# Tuning an antibody against a bacterial cupin domain

A lone arginine stands out at this binding site, on a surface otherwise made of acidic, small and uncharged residues. It belongs to the target, a bacterial quercetin 2,3-dioxygenase C-terminal cupin domain-containing protein, and the binder was an antibody Fv. All structures and binding effects described here were computed, and none was measured.

Target sequence: MVPDREGIAPRYEQKTFPDADKRGRLRLVGSSDGRDGSVVIHQDVELFAAILNAGEQVTLPLSTGRKAWLQVVRGTVAMNGQELDVGDGAAIEGEPTLTATAKVDGTEILVFDLP

Starting design: VH: DVQLQESGPSLVKPSQTLSLTCSVTGDSIKNKGWSWIRKFPGNRLEYMGYVSIAGNPEYNPSLKSRISITRDTSKNQYYLDLNSVTTEDTATYYCANKTGTYWGQGTLVTVSA VL: DIVLTQSPATLSVTPGNSVSLSCRASQSIDNFLHWYQQKSHESPRLLIKYATTRLSGIPSRFSGSGSGTDFTLSINSVETEDFGMYFCQQALKRLRTFGGGTKLEIK

Structure prediction before any mutation:
């Protein structure tokens, strides 16, 4: 569950990130300092987006003490042993890595790296 | 592998509550969303609702106010309660994971005086 | 609410012939449509997910096509084991809905 925290998702949507940058990988689209062309978020959060075809996998290493939240925008994802359907979200805590594998072409996810 | 088994009464009287249990083996129920579906005489399927991977339910509007879907992660079970049944609720009831790859065998429930 | 209309309601076929089953959605559901088979006294079986993707173990004579509002399940060279009910289901929304079904029966 990652609510609309001070409009993070709307601010991401206001800036265009080419699909090619998000295909098969997690693209940083929001950060506290705007690194790598990401949208500046005034919170201790990093936001990633990916567009995945069936069988494609992405990973996000997590620093000690940080959490992650994965939100399925479209499609179906297996994440760390969990089956996530459209509209689902799930948290990862206390693990060194978030691993997500798409189950259908055109799967779209958002991943939040959180304190 | 993942297996699902429905259990509960086969006969329920009108106005009572129909209560069914789905027992899941081969995976933790925390790892998936879970649905209830029923098949009426005449071969029509109705999606009744689900409980999400986060434990949040959502119900078919035609059944709202009468339906409850809950889960017990310690027993690895999830449940259907359907209140105020009528003979029109006579059906075969199935549990399934939300993506539809695993189904129970189904249990026929007859609502009759 | 998304309504799925399946046609025909009943389809009689001689084994060895090919058939097509139709599912029409009341609004666009992109490719978020599943096909299920249900034989007598069995649970539904997912055949095709996301309009075109056949599940592992499903015979290659089954195929799905379409997008948007019009979808087709094709069975090439029907076998006697294929007789039964076929249902489409939309998976665009968290709450699924099913079509009314097509009964495939021996001619």
């Amino acid at each position: 569950m990652v609510p609309d925290r001070e409009g993070i998702a709307p601010r991401y949507e206001q800036k265009t990130f080419p699909d090619a940058d998000k295909r098969g990988r997690l693209r940083l689209v929001g950060s506290s300092d705007g690194r790598d062309g990401s949208v500046v978020i005034h919170q201790d959060v990093e936001l990633f987006a990916a567009i995945l075809n069936a069988g494609e996998q992405v990973t996000l290493p997590l620093s000690t003490g940080r959490k992650a939240w994965l939100q399925v925008v479209r499609g179906t994802v297996a994440m760390n042993g969990q089956e996530l359907d459209v509209g689902d979200g799930a948290a990862i805590e206390g693990e060194p890595t978030l691993t997500a594998t798409a189950k259908v072409d055109g799967t779209e996810i958002l991943v939040f790296d959180l304190p | 592998d993942v297996q699902l088994q429905e259990s509960g009464p086969s006969l329920v009287k009108p106005s009572q509550t129909l209560s069914l249990t789905c027992s899941v083996t081969g995976d933790s129920i925390k790892n998936k969303g879970w649905s209830w579906i029923r098949k009426f005489p005449g071969n029509r399927l109705e999606y009744m609702g689900y409980v999400s991977i986060a434990g949040n339910p959502e119900y078919n509007p035609s059944l709202k106010s009468r339906i409850s879907i809950t889960r017990d992660t310690s027993k690895n079970q999830y449940y259907l309660d359907l209140n105020s049944v009528t003979t029109e609720d006579t059906a075969t009831y199935y549990c399934a994971n939300k993506t539809g790859t695993y189904w129970g065998q189904g249990t026929l429930v007859t609502v009759s005086a | 609410d998304i309504v799925l209309t399946q046609s025909p309601a009943t389809l009689s076929v001689t084994p060895g012939n090919s058939v097509s089953l139709s599912c029409r959605a009341s609004q666009s559901i992109d490719n978020f449509l599943h096909w299920y088979q249900q034989k007598s006294h069995e649970s539904p079986r997912l055949l095709i997910k996301y309009a075109t993707t056949r599940l592992s173990g499903i015979p290659s004579r089954f195929s799905g096509s379409g997008s948007g509002t019009d979808f087709t399940l094709s069975i090439n060279s029907v076998e006697t084991e294929d007789f039964g009910m076929y249902f489409c289901q939309q998976a665009l929304k968290r709450l699924r809905t099913f079509g009314g079904g097509t009964k495939l029966e021996i001619k």

The prefixes H: and L: mark the antibody's heavy and light chains, and residues without a prefix belong to the target. Numbering is sequential along each chain. Each mutant was built on the working design, the best one up to that point, and compared with it.

In the starting model, the heavy chain lay along the target strand running from Gln82 to Asp88, while the light chain covered Arg74, Gly75, Thr76 and Val104. The chains met at Asp85, which formed salt bridges with H:Lys98 and L:Arg96.

## CDR-H1 and CDR-H3 along the acidic strand

H:Lys30Arg + H:Gly33Asp was predicted to be very harmful. The original CDR-H1 residues had only grazed the target, H:Lys30 at Gln82 and H:Gly33 at Glu83, yet the mutant could not be placed with confidence. An aspartate may have been crowded where glycine sat, or repelled by the acidic strand, but the two edits could not be judged separately.

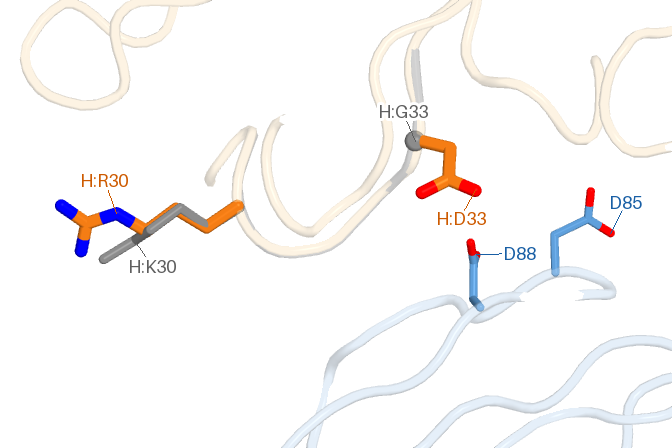
H:Lys30Arg + H:Gly33Asp laid onto the earlier pose near Asp85 and Asp88, with old side chains in gray, new ones in orange and target residues in blue. The close-ups each come from a single predicted structure, whose polar contacts are dashed; a bond that most other predictions lack is treated as absent in the text.

H:Thr99Val, in CDR-H3, was predicted to be harmless, with no real gain either. Threonine had rested against Glu83 and hydrogen-bonded to it. Valine, which has a similar shape but no hydroxyl, gave up that bond and lay against Glu83 and Asp85. The hydrogen bond thus seemed dispensable when the space stayed filled. The working design kept threonine.

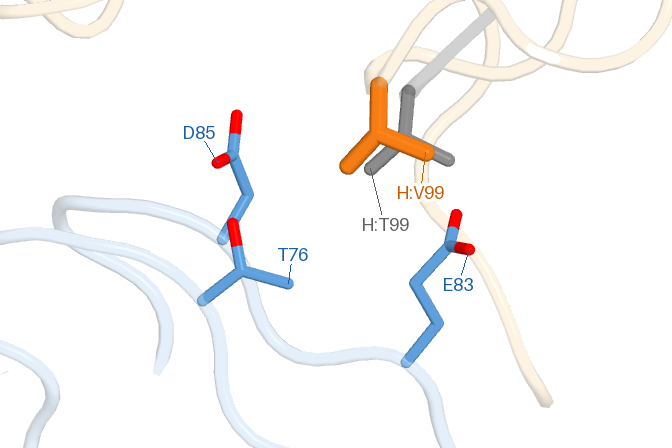
H:Thr99Val beside Thr76, Glu83 and Asp85.

## The light-chain loops over Arg74, Thr76 and Asp85

L:Phe32Leu was predicted to do great harm. The CDR-L1 phenylalanine had lain against Arg74 and Gly75, and with leucine no reliable binding mode emerged. A flat ring can cover an arginine side chain and approach the exposed backbone of a glycine closely. Leucine is also hydrophobic, but its branched shape probably fitted this surface less well.

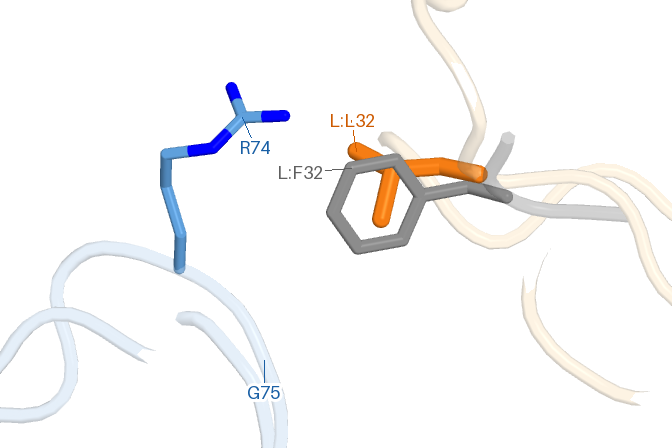
L:Phe32Leu next to Arg74 and Gly75.

For L:Phe32Gln + L:Leu92Tyr, the prediction was plainly harmful. The ring over Arg74 and Gly75 gave way to a flexible polar side chain, while a bulky tyrosine replaced a CDR-L3 leucine that had just brushed Val86. The mutant's placement was uncertain. Losing the ring was a plausible cause, although the tyrosine may have contributed.

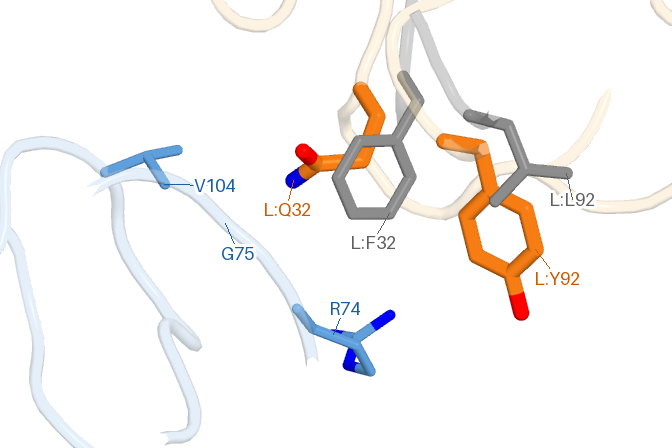
L:Phe32Gln + L:Leu92Tyr with Arg74, Gly75 and Val104.

L:Tyr50Asp was predicted to be severely harmful. This CDR-L2 tyrosine had done two jobs, hydrogen-bonding to Thr76 and leaning on Val104. The mutant did not settle into a convincing complex. Aspartate was probably too short and too polar to take over both roles, and it added negative charge opposite a largely acidic site.

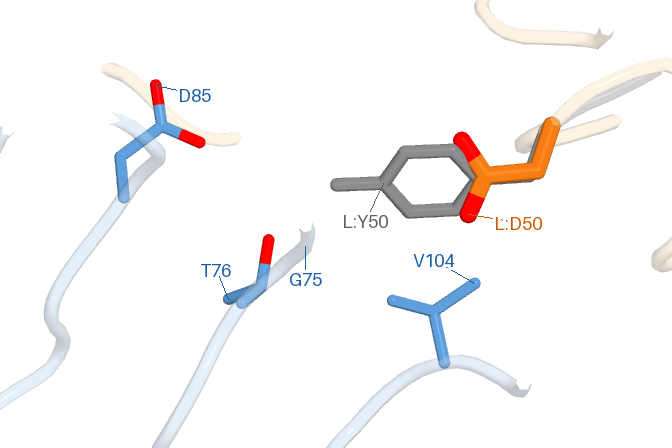
L:Tyr50Asp laid onto the earlier pose, with Gly75, Thr76, Asp85 and Val104.

Great harm was also predicted for L:Arg96Asn. The CDR-L3 arginine had formed a salt bridge with Asp85, and without it the model gave no trustworthy pose. Asparagine can donate hydrogen bonds, but it has neither the charge nor the reach of arginine, which suggested that being polar was not enough here.

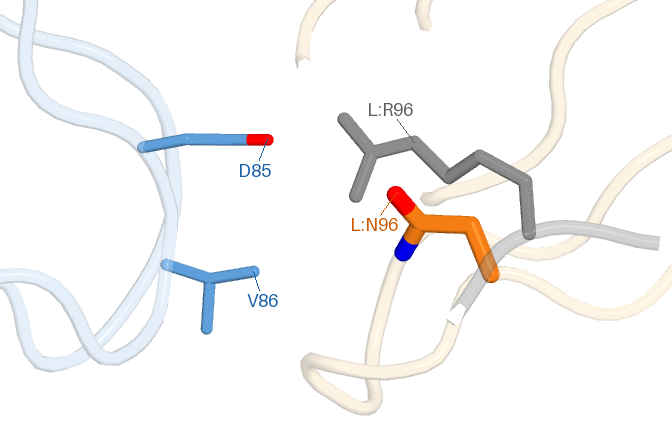
L:Arg96Asn near Asp85 and Val86.

L:Ala91Gly was predicted to be very harmful. The alanine had made only glancing contact with Val86, yet removing its methyl group left the binding mode unresolved. The contacts did not explain so large an effect. Glycine may have loosened CDR-L3, the loop that also presented L:Arg96.

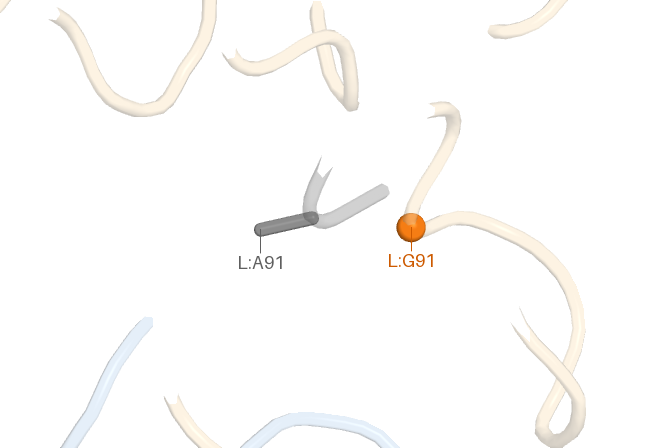
L:Ala91Gly, with no target residue close enough to be drawn.

L:Phe32Tyr came out as plainly harmful in the prediction, though less so than leucine at the same position. Tyrosine kept the ring that had covered Arg74 and Gly75 and added only a hydroxyl, but no dependable pose was found. The hydroxyl may have lacked room or a bonding partner. Aromatic character alone was apparently insufficient.

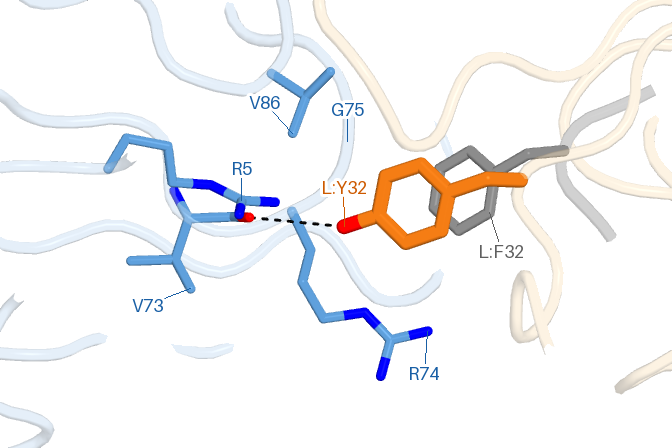
L:Phe32Tyr with Val73, Arg74, Gly75 and Val86.

L:Arg96Gly was predicted to be strongly harmful. It removed the entire side chain that had paired with Asp85, and the complex again could not be modelled with confidence. Together with the asparagine result, this pointed to a need for a long, positively charged side chain. The starting design remained the working design.

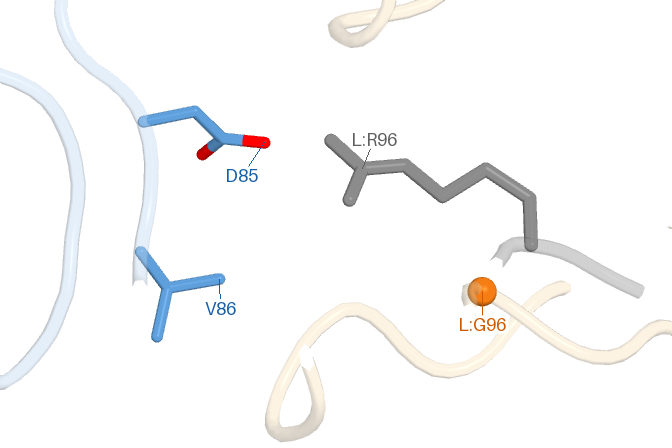
L:Arg96Gly near Asp85 and Val86.

## Around Leu84, Val86 and Val104

H:Ile53Val, in CDR-H2, was predicted to be plainly helpful. Isoleucine had pressed against Gln82, Leu84 and Asp88, whereas valine, one carbon smaller, kept only the hydrophobic contact with Leu84. The gains appeared elsewhere. H:Lys30 made a backbone hydrogen bond with Gln82, and H:Lys98 settled against Asp85 and hydrogen-bonded to the backbone of Val86. The smaller side chain may have let the heavy chain seat better along the strand. This mutant became the working design.

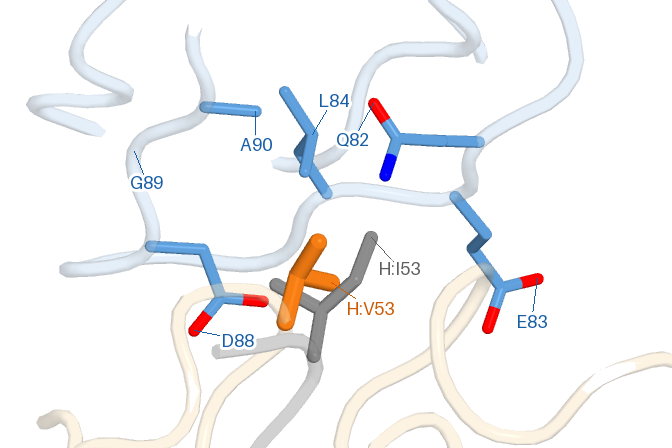
H:Ile53Val beside Gln82, Leu84 and Asp88.

L:Asn31Ser + L:Leu92Ile was predicted to be harmless but no better. Asparagine had skimmed Asp105, and serine made no lasting contact. Leucine had lightly touched Arg74 and Val86, and isoleucine brushed only Val86. In the heavy chain, H:Lys98 lost its bond to the Val86 backbone and H:Thr99 lost a contact it had been making with Asp85, at no evident cost. These mild changes at loosely engaged positions were not carried forward.

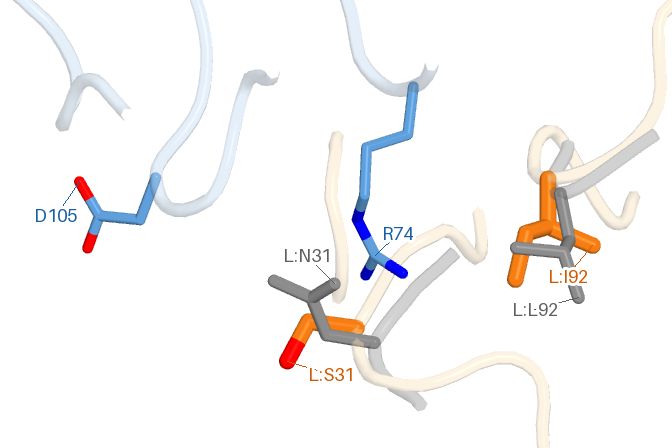
L:Asn31Ser + L:Leu92Ile with Arg74 and Asp105.

The prediction for H:Gly33Asn + H:Asn97Thr was very harmful. In the working design, H:Gly33 sat at the edge of Glu83 and H:Asn97 hydrogen-bonded to that same residue. The mutant had no well-defined pose. Both mutants that gave H:Gly33 a side chain had now fared badly, which was consistent with a shortage of space, but each carried a second edit, and here the replacement of H:Asn97 could equally have been responsible.

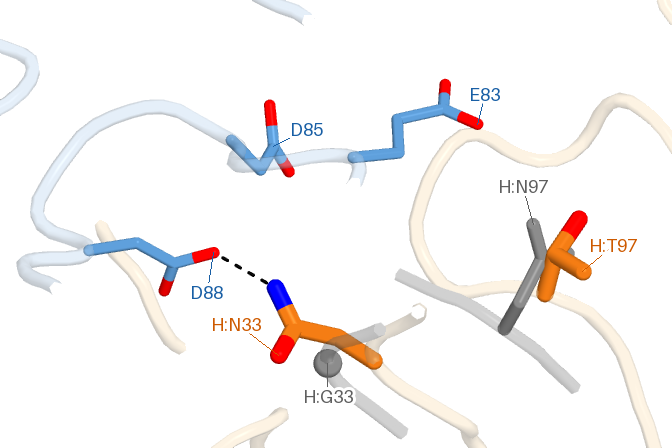
H:Gly33Asn + H:Asn97Thr near Glu83, Asp85 and Asp88.

L:Tyr50Arg was predicted to be plainly harmful. Arginine kept the contact with Val104, reached on to Asp105 and hydrogen-bonded to its backbone. The neighbouring L:Lys49 also gained a contact with Val104 and a bond to the backbone of Lys103. However, the hydrogen bond to Thr76 was gone. The new contacts apparently did not make up for a rigid ring that served Thr76 and Val104 at once.

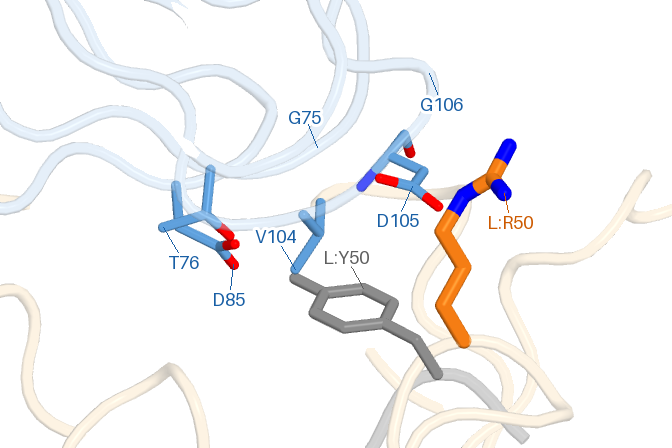
L:Tyr50Arg with Thr76, Val104 and Asp105.

## The Asp88 and Arg74 sides of the site

H:Ser52Ala + L:Leu92Glu was predicted to be very helpful. The leucine had been only loosely in touch with Arg74 and Val86, but glutamate lay along Arg74 and formed a salt bridge with it, joining L:Asp30 around the site's one positive side chain. In CDR-H2, serine had grazed Asp88, and alanine grazed both Gly87 and Asp88.

The heavy chain's contacts also shifted. H:Val53 now rested on Asp88 and made a backbone hydrogen bond with it, and H:Asn31 took over from H:Lys30 in bonding to Gln82. The backbone bond between H:Asn31 and Glu83 was lost, as was the contact of H:Lys32 with Glu83. The salt bridge offered the simplest explanation for the gain, but neither edit was tested alone. Both entered the working design.

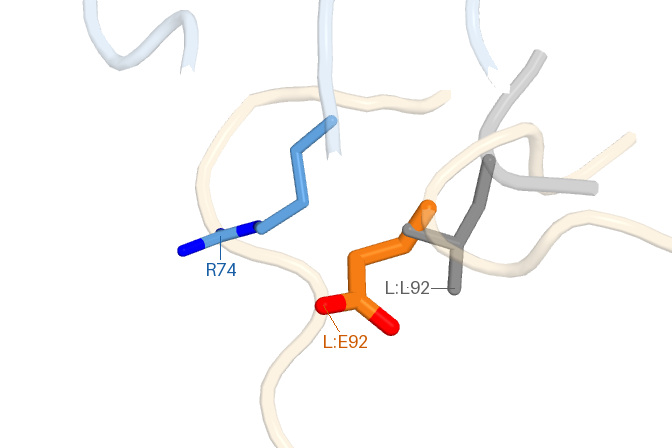
L:Leu92Glu beside Arg74.

H:Asn31Ser + L:Phe32Leu was predicted to be highly harmful. Phenylalanine had by now covered Arg74, Gly75 and Gly106, while leucine reached only Arg74. Serine exchanged the backbone bond with Gln82 for one with Glu83. New contacts formed between H:Lys32 and Glu83, H:Val53 and Gln82, and H:Lys98 and Asp85, but H:Val53 let go of Asp88 and H:Ala54 left Trp69. Since L:Phe32Leu had been very harmful alone in the earlier prediction, uncovering the glycines was a likely part of the cause.

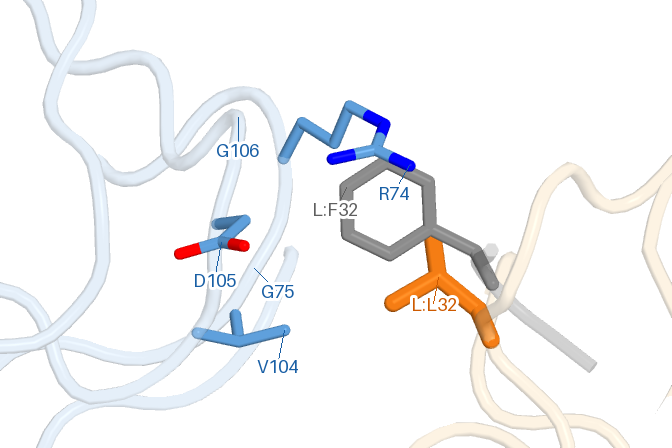
L:Phe32Leu with Arg74, Gly75 and Gly106.

Severe harm was predicted for H:Tyr50Thr + H:Ala52Lys. Both original CDR-H2 residues had only skirted the target, tyrosine at Gly87 and alanine at Gly87 and Asp88. The mutant yielded no credible pose. Lysine might seem a natural partner for Asp88, but it may have been too large for this spot, or the tyrosine may have been supporting the loop.

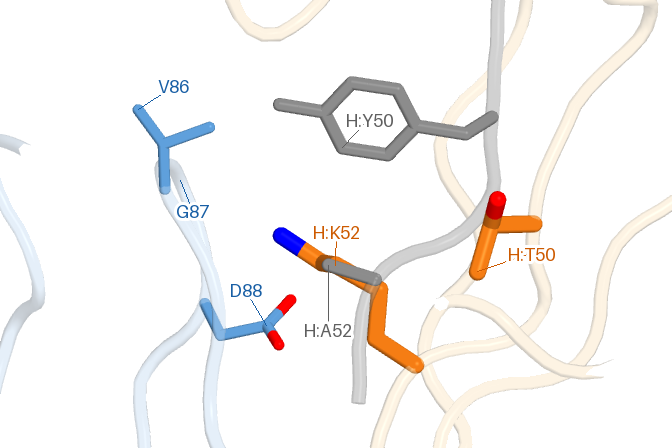
H:Tyr50Thr + H:Ala52Lys near Val86, Gly87 and Asp88.

L:Phe32Ser + L:Tyr50His was predicted to be very harmful. It replaced both the ring over Arg74, Gly75 and Gly106 and the ring that joined Thr76 to Val104, and the model could no longer position the antibody reliably. Serine offers little surface, and histidine has a shorter reach than tyrosine, so either edit could have contributed.

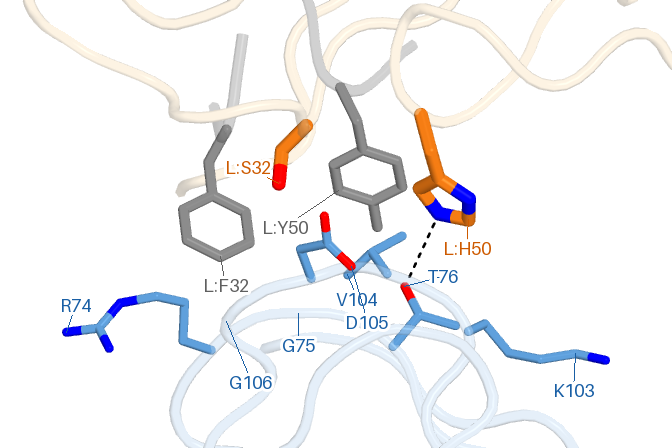
L:Phe32Ser + L:Tyr50His with Arg74, Gly75, Thr76, Val104 and Gly106.

H:Asn56Tyr + L:Phe32Asp was predicted to be strongly harmful. H:Asn56 had made no consistent contact with the target, whereas L:Phe32 had covered Arg74 and the glycines beside it. The mutant's binding mode remained uncertain. Although aspartate complements arginine in charge, it could probably not replace the ring's broad surface. The added tyrosine's share in the result was unknown.

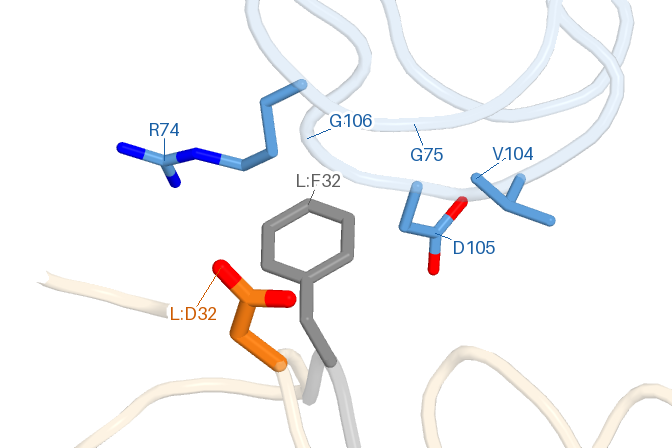
L:Phe32Asp with Arg74, Gly75 and Gly106.

## The assembled interface

The best design overall carried H:Ser52Ala + H:Ile53Val + L:Leu92Glu. It was predicted to bind far better than the starting design, and its interface was modelled with confidence.

Final design: VH: DVQLQESGPSLVKPSQTLSLTCSVTGDSIKNKGWSWIRKFPGNRLEYMGYVAVAGNPEYNPSLKSRISITRDTSKNQYYLDLNSVTTEDTATYYCANKTGTYWGQGTLVTVSA VL: DIVLTQSPATLSVTPGNSVSLSCRASQSIDNFLHWYQQKSHESPRLLIKYATTRLSGIPSRFSGSGSGTDFTLSINSVETEDFGMYFCQQAEKRLRTFGGGTKLEIK

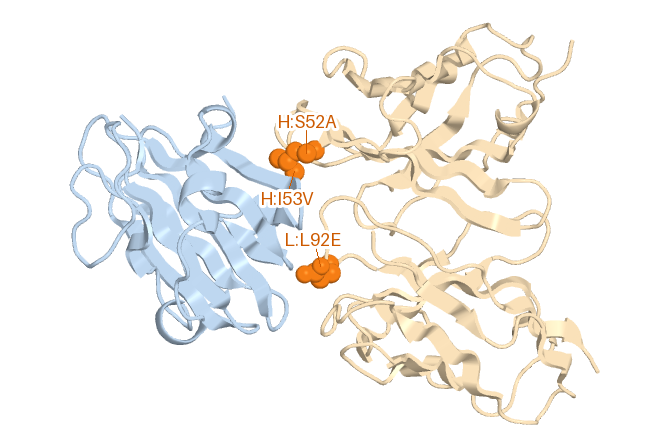
The whole final complex, with the target in pale blue, the binder in pale orange and the side chains that differ from the start as orange spheres.

## What the target wants from a binder

The predictions favored matching charge to each part of the site. The acidic strand called for long basic side chains: L:Arg96 paired with Asp85, and H:Lys98 with Asp85 and Asp88. Arg74 was met by the acidic L:Asp30 and L:Glu92, although the glutamate's predicted benefit was seen only alongside H:Ala52.

They also favored specific rings, with phenylalanine at L:32 over Arg74, Gly75 and Gly106, and tyrosine at L:50 between Thr76 and Val104. In CDR-H2, compact side chains suited the surface, with H:Val53 against Leu84 and Asp88 and H:Ala54 against Trp69. Conservative changes were tolerated at H:Thr99 and L:Asn31.

The predictions argued against replacing either light-chain ring, even with a close relative at L:32, and against removing the charge of L:Arg96 or trimming L:Ala91 to glycine. Adding bulk at H:Gly33 or H:Ala52 also looked risky, though that evidence came only from paired edits.